# Reading mutations in a minibinder against a pPIWI-associating nuclease domain

The starting design is a helical minibinder of 83 residues that lies against a largely helical target, a predicted pPIWI-associating nuclease domain-containing protein from Bacteria candidate phyla.

Target sequence: MSEYQRKLDELLQEVDPGLVEFRLGCWSAFRAKGYDYVGQASSSMRRLVTDVLVHIAPDDKVTNTDYFKNSPKAKTRKGEISWGARIFCATNYDKNKAEHLERLATGLLSAYGNLSAWDHTPLKLHDFVYGFFVAIEGYLLSLLSEVKKEK

Starting binder sequence: NKKIKKLKKLIKELIKKFKKDIKGNPKQVKKLEKVFDKVKKSKSKKKLEKLFMKIFSIVIEVDEKILEKHAFLILAIFLFIFS

Folding the sequences together gives this model.
């Protein structure tokens, strides 16, 4: 296990031990290479980000922020609380930090949304999803490190 | 434009780091050098995307865990490609 992954699991454990188990489960499923393992593992990693954000920025805290009340980006098109709204809630005193973390999350969501476009390239889908997992874990480490500093 | 220039800089930096990580593997080092040259000449975001993904395939031929060494740089490149 890589050094950044050990540090990430320390931070995830502090948030909720089930998140560590979930992260390890995502990798286990991906490495097992069962039928449709790339799609299932990718969806699970996206859910990991959402679960972390829900833990550090639960709905009742998010809806009480000025960002949620005043921003057109506070909800998704489906009416759900956006990752951006949760990030601003979790970093409630540093706007620049929140905007940086939101831009990174937007890039990850866009990458996830483009997975089907990669099935017609010479690049192996496995290789792309491996890189995507590493990027997600880098994002979570960044996010949780910044949130911990605020405490 | 400025976005493409920054994307090229980040991808070239990633290639340099991976070349150091796999230096005992001359075939893959040469493959990364070819990709580096193609990145230098590229003016197209779509070509840079393909070259970025090709870097992963080359490194995985050696050891896929090497991808884990540069999580933040990989994250930054995903931002410029998909934002």
């Amino acid at each position: 296990m890589s050094e950044y992954q050990r540090k990430l699991d320390e931070l995830l454990q502090e948030v909720d031990p089930g998140l560590v188990e979930f992260r390890l489960g995502c990798w286990s499923a991906f490495r097992a290479k069962g039928y449709d393992y790339v799609g299932q593992a990718s969806s699970s990693m996206r859910r990991l980000v959402t679960d972390v954000l829900v833990h550090i920025a639960p709905d009742d805290k998010v809806t009480n922020t000025d960002y949620f009340k005043n921003s057109p980006k506070a909800k998704t098109r489906k009416g759900e609380i956006s990752w951006g709204a949760r990030i601003f809630c979790a970093t409630n005193y540093d706007k620049n930090k929140a905007e940086h973390l939101e831009r990174l999350a937007t890039g990850l969501l866009s990458a996830y949304g483009n997975l089907s476009a990669w099935d017609h390239t010479p690049l192996k889908l496995h290789d792309f999803v491996y890189g995507f997992f590493v990027a997600i874990e880098g994002y979570l480490l960044s996010l949780l490190s910044e949130v911990k500093k605020e405490k | 434009n400025k976005k493409i220039k920054k994307l090229k800089k980040l991808i070239k930096e990633l290639i340099k780091k991976f070349k150091k990580d796999i230096k005992g593997n001359p075939k893959q080092v040469k493959k990364l050098e070819k990709v580096f040259d193609k990145v230098k000449k590229s003016k197209s975001k779509k070509k840079l995307e393909k070259l970025f993904m090709k870097i992963f395939s080359i490194v995985i031929e050696v050891d896929e865990k090497i991808l884990e060494k540069h999580a933040f740089l990989i994250l930054a490149i995903f931002l410029f490609i998909f934002s």

Helix 5 of the binder lays Ala71, Phe72, Leu75, Phe78, Leu79 and Phe82 along a mostly nonpolar stretch of the target. From helix 4, Glu64 hydrogen-bonds to the target's His126, and Glu68 forms a salt bridge with the target's Arg31. Helix 3 sits near the target's Trp118, Asp127 and Phe128.

All structures and outcomes here are computed, and none is a laboratory measurement. Each variant is compared with the reference, meaning the best design up to that point.

## Phe78Ser

What happens when a small polar serine replaces this aromatic residue in helix 5?

Prediction: Phe78Ser is predicted to impair binding. Phe78 rests against the target's Ala111, Phe128, Gly131, Phe132 and Ala135, whereas serine only grazes Ala135. The small alanines and glycine probably leave a hollow that a ring fills and serine cannot.

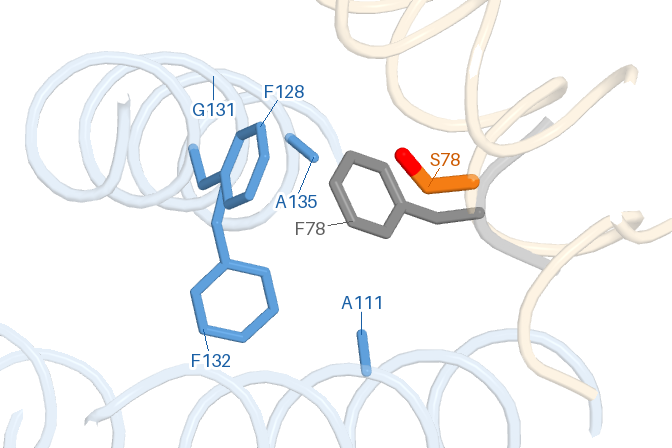
Phe78Ser is shown with the old side chain in gray, the new one in orange, and the target's Ala111, Phe128, Gly131, Phe132 and Ala135 in blue. The close-ups each come from a single predicted structure, whose polar contacts are dashed; the description keeps to bonds found in a majority of the models.

## Leu75Ile

How does exchanging leucine for its isomer affect helix 5?

Prediction: Predicted affinity is far lower. Leu75 nestles among the target's Leu104, Leu108, Ala135 and Tyr139, and with isoleucine the binder has no dependable placement. Isoleucine is similarly hydrophobic but branches closer to the backbone, so the site may be selective for shape.

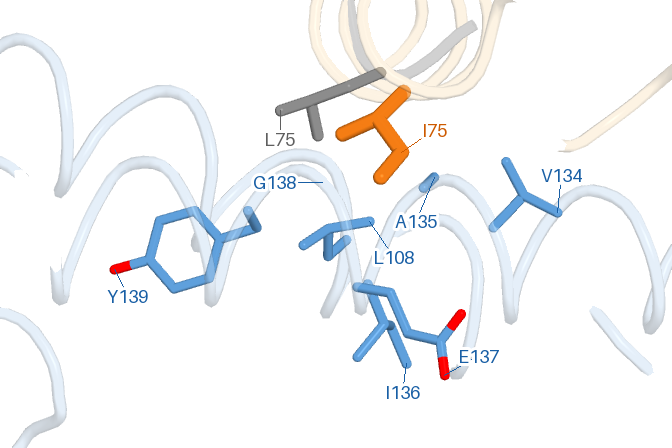
Leu75Ile is overlaid on the earlier design's pose, near the target's Leu108, Ala135, Gly138 and Tyr139.

## Glu49Leu

What follows from trading an acid for a hydrophobic residue in helix 3?

Prediction: This mutation is predicted to boost binding. Glu49 hardly reaches the target's Trp118, while leucine settles against it. A nonpolar side chain is a plausible partner for the broad indole ring. The binder's Glu64 loses its hydrogen bond to the target's His126, yet the variant comes out ahead and becomes the reference.

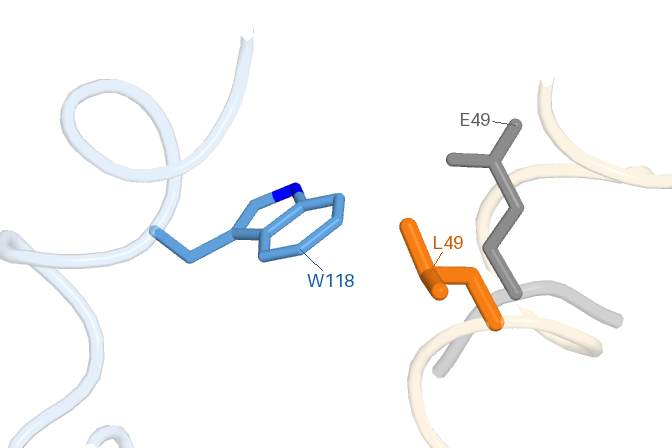
Glu49Leu is shown beside the target's Trp118.

## Phe82Asn

What does a small amide do in place of the phenylalanine near the binder's C-terminus?

Prediction: Phe82Asn is predicted to diminish binding. Phe82 lies against the target's Ser110, Ala111, Asn114, Trp118 and Phe128, with a backbone hydrogen bond to Ser110. Asparagine keeps only the packing against Ser110, which suggests that it is too short and polar to cover this patch.

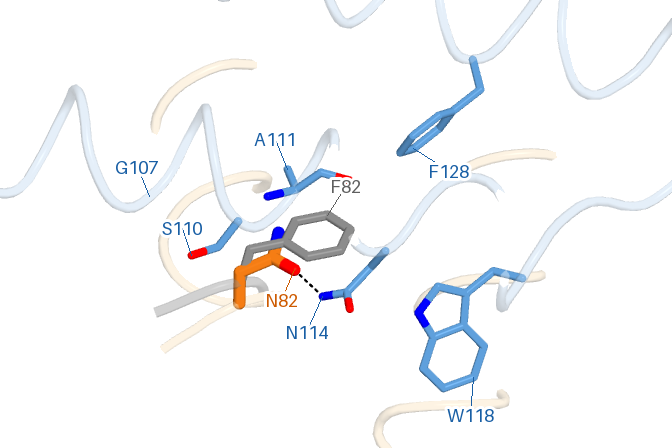
Phe82Asn is shown with the target's Ser110, Ala111, Asn114, Trp118 and Phe128.

## Ile74Lys

How does the design respond to lysine at this position in helix 5?

Prediction: The change is predicted to impair binding severely. Ile74 only brushes the target's Gly131, Val134 and Ala135, but the lysine variant cannot be placed reliably. Such light contacts do not explain so large an effect. Possibly a charge is costly beside this nonpolar surface, or isoleucine supports the binder's own fold.

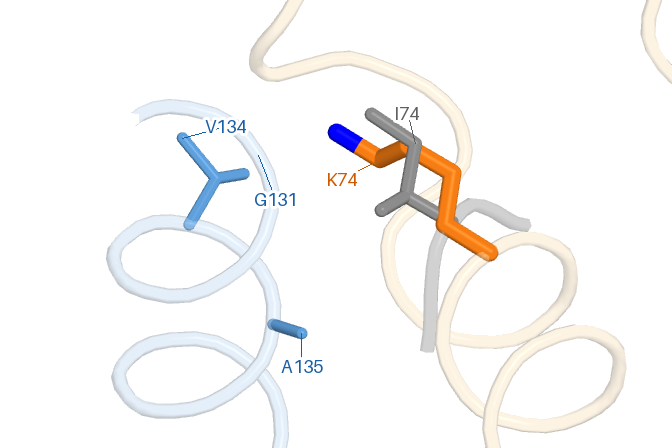
Ile74Lys is shown near the target's Gly131, Val134 and Ala135.

## Leu75Arg

What if position 75 carries a long, positively charged side chain?

Prediction: Predicted affinity falls sharply. Arginine retains contact with the target's Ala135 and Tyr139 and adds a hydrogen bond to Ser142, but gives up Leu104 and Leu108. The new bond apparently cannot repay the lost hydrophobic packing. Together with the isoleucine result, this points to a pocket closely matched to leucine.

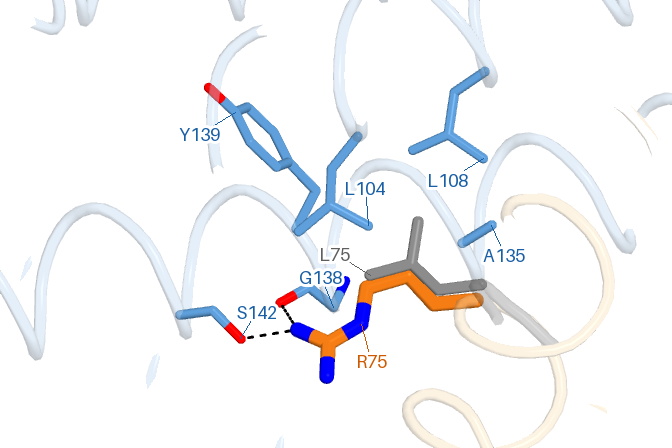
Leu75Arg is shown among the target's Leu104, Leu108, Ala135, Tyr139 and Ser142.

## Glu68Tyr

How does an aromatic ring compare with glutamate in helix 4?

Prediction: Tyrosine is predicted to diminish binding. Glu68 touches the target's Tyr4 and Tyr130, hydrogen-bonds to Tyr130 and pairs with Arg31. Tyrosine keeps Tyr4, reaches Ser2 and Val134, and hydrogen-bonds to Gln5 and Glu137, but lets go of Tyr130 and Arg31. A broader set of contacts seems not to replace what the acid supplies.

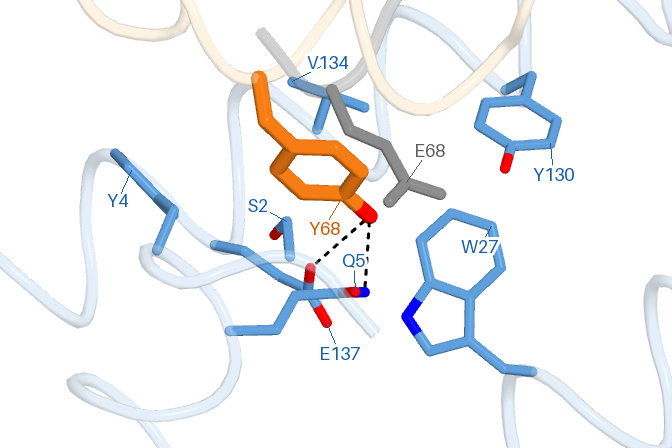
Glu68Tyr is shown with the target's Ser2, Tyr4, Gln5, Tyr130, Val134 and Glu137.

## Phe56Val

What is the effect of shrinking this helix 3 residue to valine?

Prediction: Predicted affinity is about the same. Phe56 leans on the target's Asp127 and Gly131, and valine keeps only Asp127. Meanwhile the binder's Met53 also comes to touch Asp127. The ring seems to contribute little that cannot be made up, and the reference keeps Phe56.

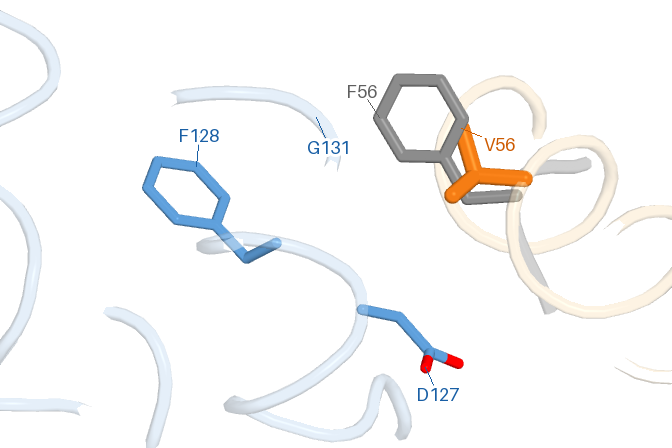
Phe56Val is shown near the target's Asp127, Phe128 and Gly131.

## Phe56Tyr

What happens when the same ring gains a hydroxyl group?

Prediction: Phe56Tyr is predicted to impair binding greatly. Phenylalanine sits against the target's Asp127 and Gly131, whereas the tyrosine variant yields no trustworthy arrangement. Since valine is tolerated, the trouble may be a lack of room for the hydroxyl at the ring's tip.

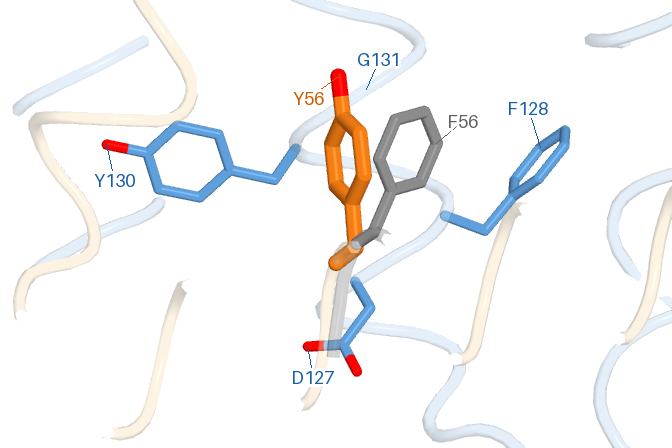
Phe56Tyr is shown with the target's Asp127, Phe128, Tyr130 and Gly131.

## Glu64Lys

What does reversing this charge in helix 4 do?

Prediction: Predicted affinity is much lower. Both glutamate and lysine rest on the target's Tyr130, but in the variant the binder's Glu68 loses its salt bridge to the target's Arg31. A positive charge may disturb the electrostatics around that arginine, though the contacts alone do not account for the size of the drop.

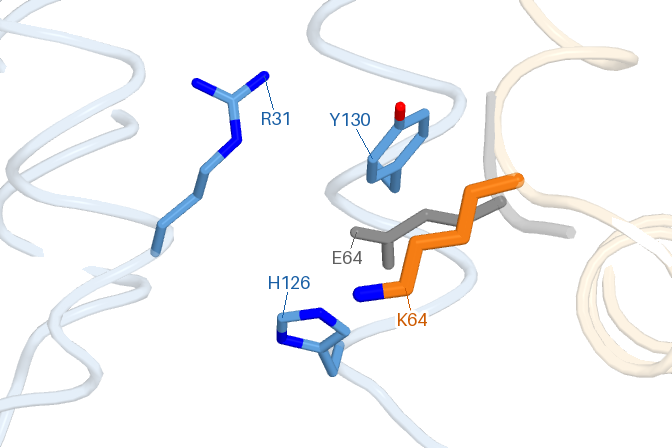
Glu64Lys is shown with the target's Arg31, His126 and Tyr130.

## Glu68Arg

How does arginine fare at position 68?

Prediction: It is predicted to impair binding. Arginine preserves the contact with the target's Tyr4 and the hydrogen bond to Tyr130, and also touches Gln5. However, the salt bridge to the target's Arg31 gives way to neighboring positive charges, whose repulsion is a likely cost.

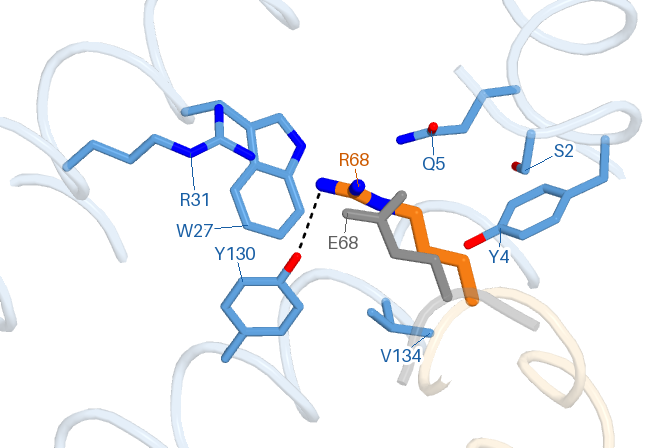
Glu68Arg is shown with the target's Tyr4, Gln5, Arg31 and Tyr130.

## Ala71Pro

What comes of placing proline near the start of helix 5?

Prediction: Ala71Pro is predicted to improve binding substantially. Alanine and proline both touch the target's Tyr4. Elsewhere, the binder's Lys50 meets the target's His120, while Phe78 loses the target's Ala111 and Phe82 loses both Asn114 and its backbone hydrogen bond to Ser110.

These shifts do not explain the gain. Proline often suits the first turn of a helix, and its rigidity may help hold helix 5 in position. This variant is now the reference, carrying Glu49Leu + Ala71Pro.

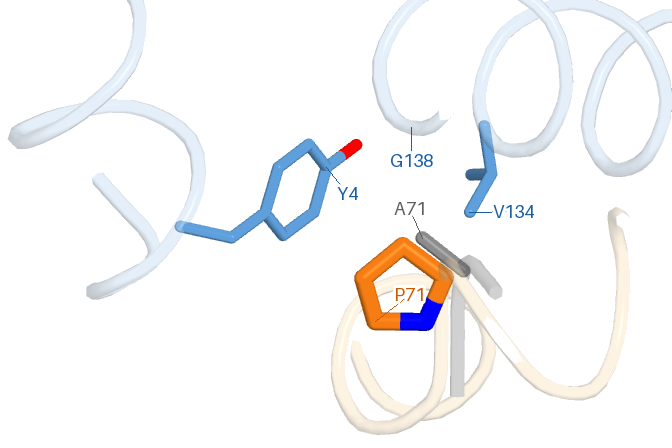
Ala71Pro is shown near the target's Tyr4, Val134 and Gly138.

## Phe82Tyr

What difference does a hydroxyl make on the ring at position 82?

Prediction: Predicted affinity barely moves. In the current reference, Phe82 packs only against the target's Ala111. Tyrosine adds Ser110, Asn114 and Phe128, along with the backbone hydrogen bond to Ser110, without a clear benefit. Given the earlier asparagine result, the site appears to favor an aromatic ring of either kind. Phe82 stays.

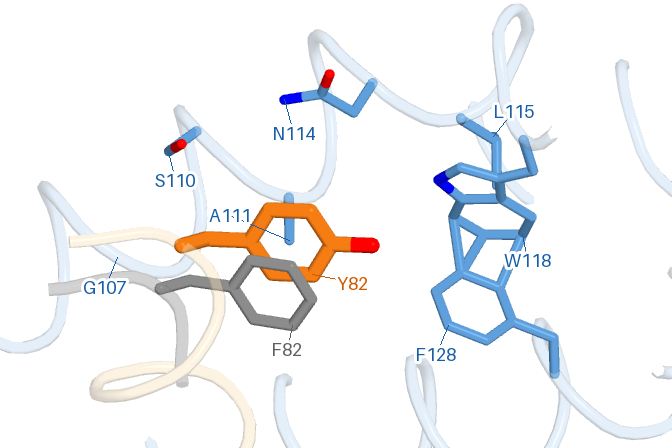
Phe82Tyr is shown with the target's Ser110, Ala111, Asn114 and Phe128.

## Lys65Arg

What results from swapping one basic residue for another in helix 4?

Prediction: Binding is predicted to be essentially unchanged. Lys65 skims the target's Tyr130, while arginine brings its charge near the target's Arg31. The binder's Phe82 regains its links to the target's Ser110 and Asn114, which could offset any repulsion. The net charge is also the same, and the mutation is not carried forward.

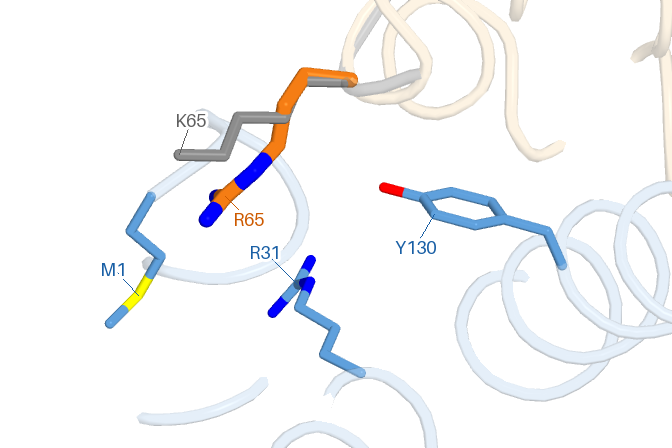
Lys65Arg is shown with the target's Met1, Arg31 and Tyr130.

## Phe56Asn

How does a small polar residue behave at position 56?

Prediction: Predicted affinity stays roughly level. Where phenylalanine packs against the target's Asp127 and Gly131, asparagine makes only glancing contact with those residues and Phe128. Both smaller replacements are tolerated, so tyrosine's problem is more plausibly its reach than polarity alone. The reference is unchanged.

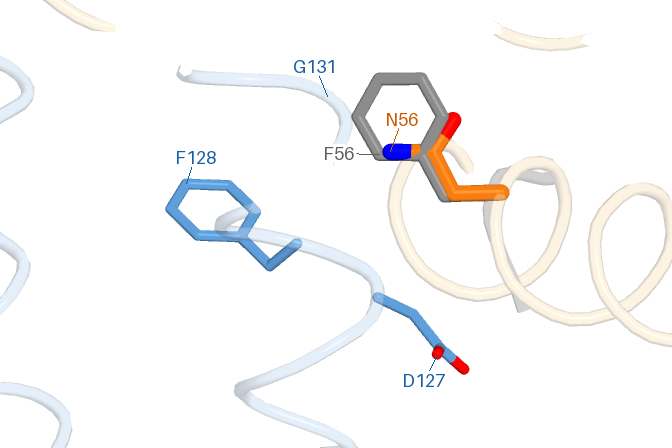
Phe56Asn is shown near the target's Asp127, Phe128 and Gly131.

## Leu79Ser

What happens when serine replaces this leucine in helix 5?

Prediction: Leu79Ser is predicted to boost binding. Serine touches the target's Leu104, as leucine does. Nearby, the binder's Phe78 recovers the target's Ala111, and Phe82 recovers Asn114 and the backbone hydrogen bond to Ser110.

A smaller side chain may let the helix sit closer. That is uncertain, since Phe82 regains the same contacts in variants with no predicted gain. This variant becomes the reference.

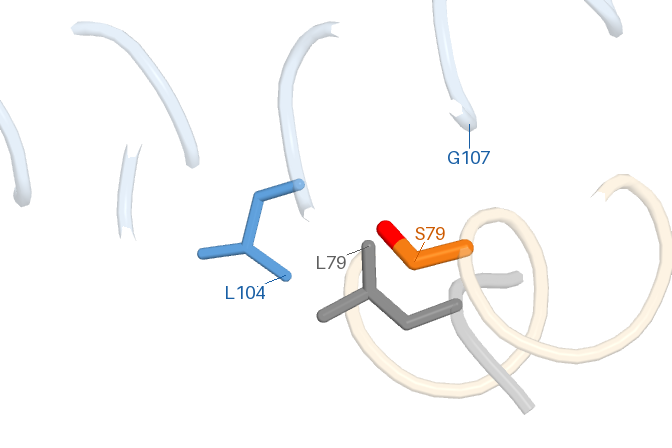
Leu79Ser is shown beside the target's Leu104 and Gly107.

## Glu68Asp

What is the effect of shortening the acid at position 68?

Prediction: Predicted affinity is little changed. Aspartate still touches the target's Tyr4 and hydrogen-bonds to Tyr130. It loses the salt bridge to Arg31 and the packing on Tyr130, and its hydrogen bond to Ser2 becomes a simple contact. As tyrosine and arginine both fare worse, a compact negative side chain seems to matter more than the salt bridge itself. The reference keeps Glu68.

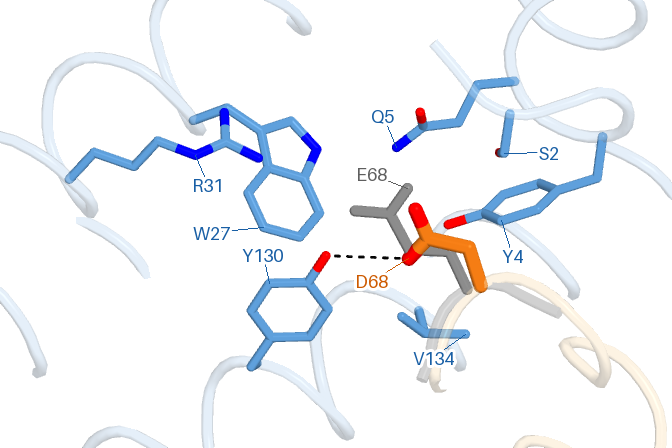
Glu68Asp is shown with the target's Ser2, Tyr4, Arg31 and Tyr130.

## What this target wants from a binder

The best design carries Glu49Leu + Ala71Pro + Leu79Ser, and its predicted affinity is far higher than that of the starting design.

Final binder sequence: NKKIKKLKKLIKELIKKFKKDIKGNPKQVKKLEKVFDKVKKSKSKKKLLKLFMKIFSIVIEVDEKILEKHPFLILAIFSFIFS

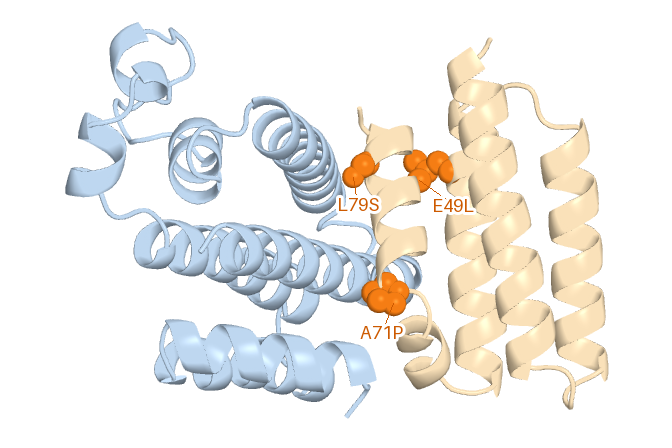
The final complex is shown with the target in pale blue, the binder in pale orange, and the side chains that differ from the start as orange spheres.

The predictions favor a hydrophobic core of contacts from the binder's helix 5. Leucine suits position 75, among the target's Leu104, Leu108, Ala135 and Tyr139. Phenylalanine suits position 78, over the target's Gly131 and Ala135, and either phenylalanine or tyrosine serves at 82. Around this core they favor isoleucine over lysine at 74, proline at 71, a small serine at 79, and leucine at 49 against the target's Trp118.

On the binder's helix 4, near the target's Arg31 and Tyr130, the predictions favor acids: glutamate at 64 and either glutamate or aspartate at 68. They disfavor positive charge at binder positions 64, 68, 74 and 75, isoleucine at 75, small polar residues at 78 and 82, and tyrosine at 68. Position 56 tolerates smaller side chains, but tyrosine there is predicted to be costly.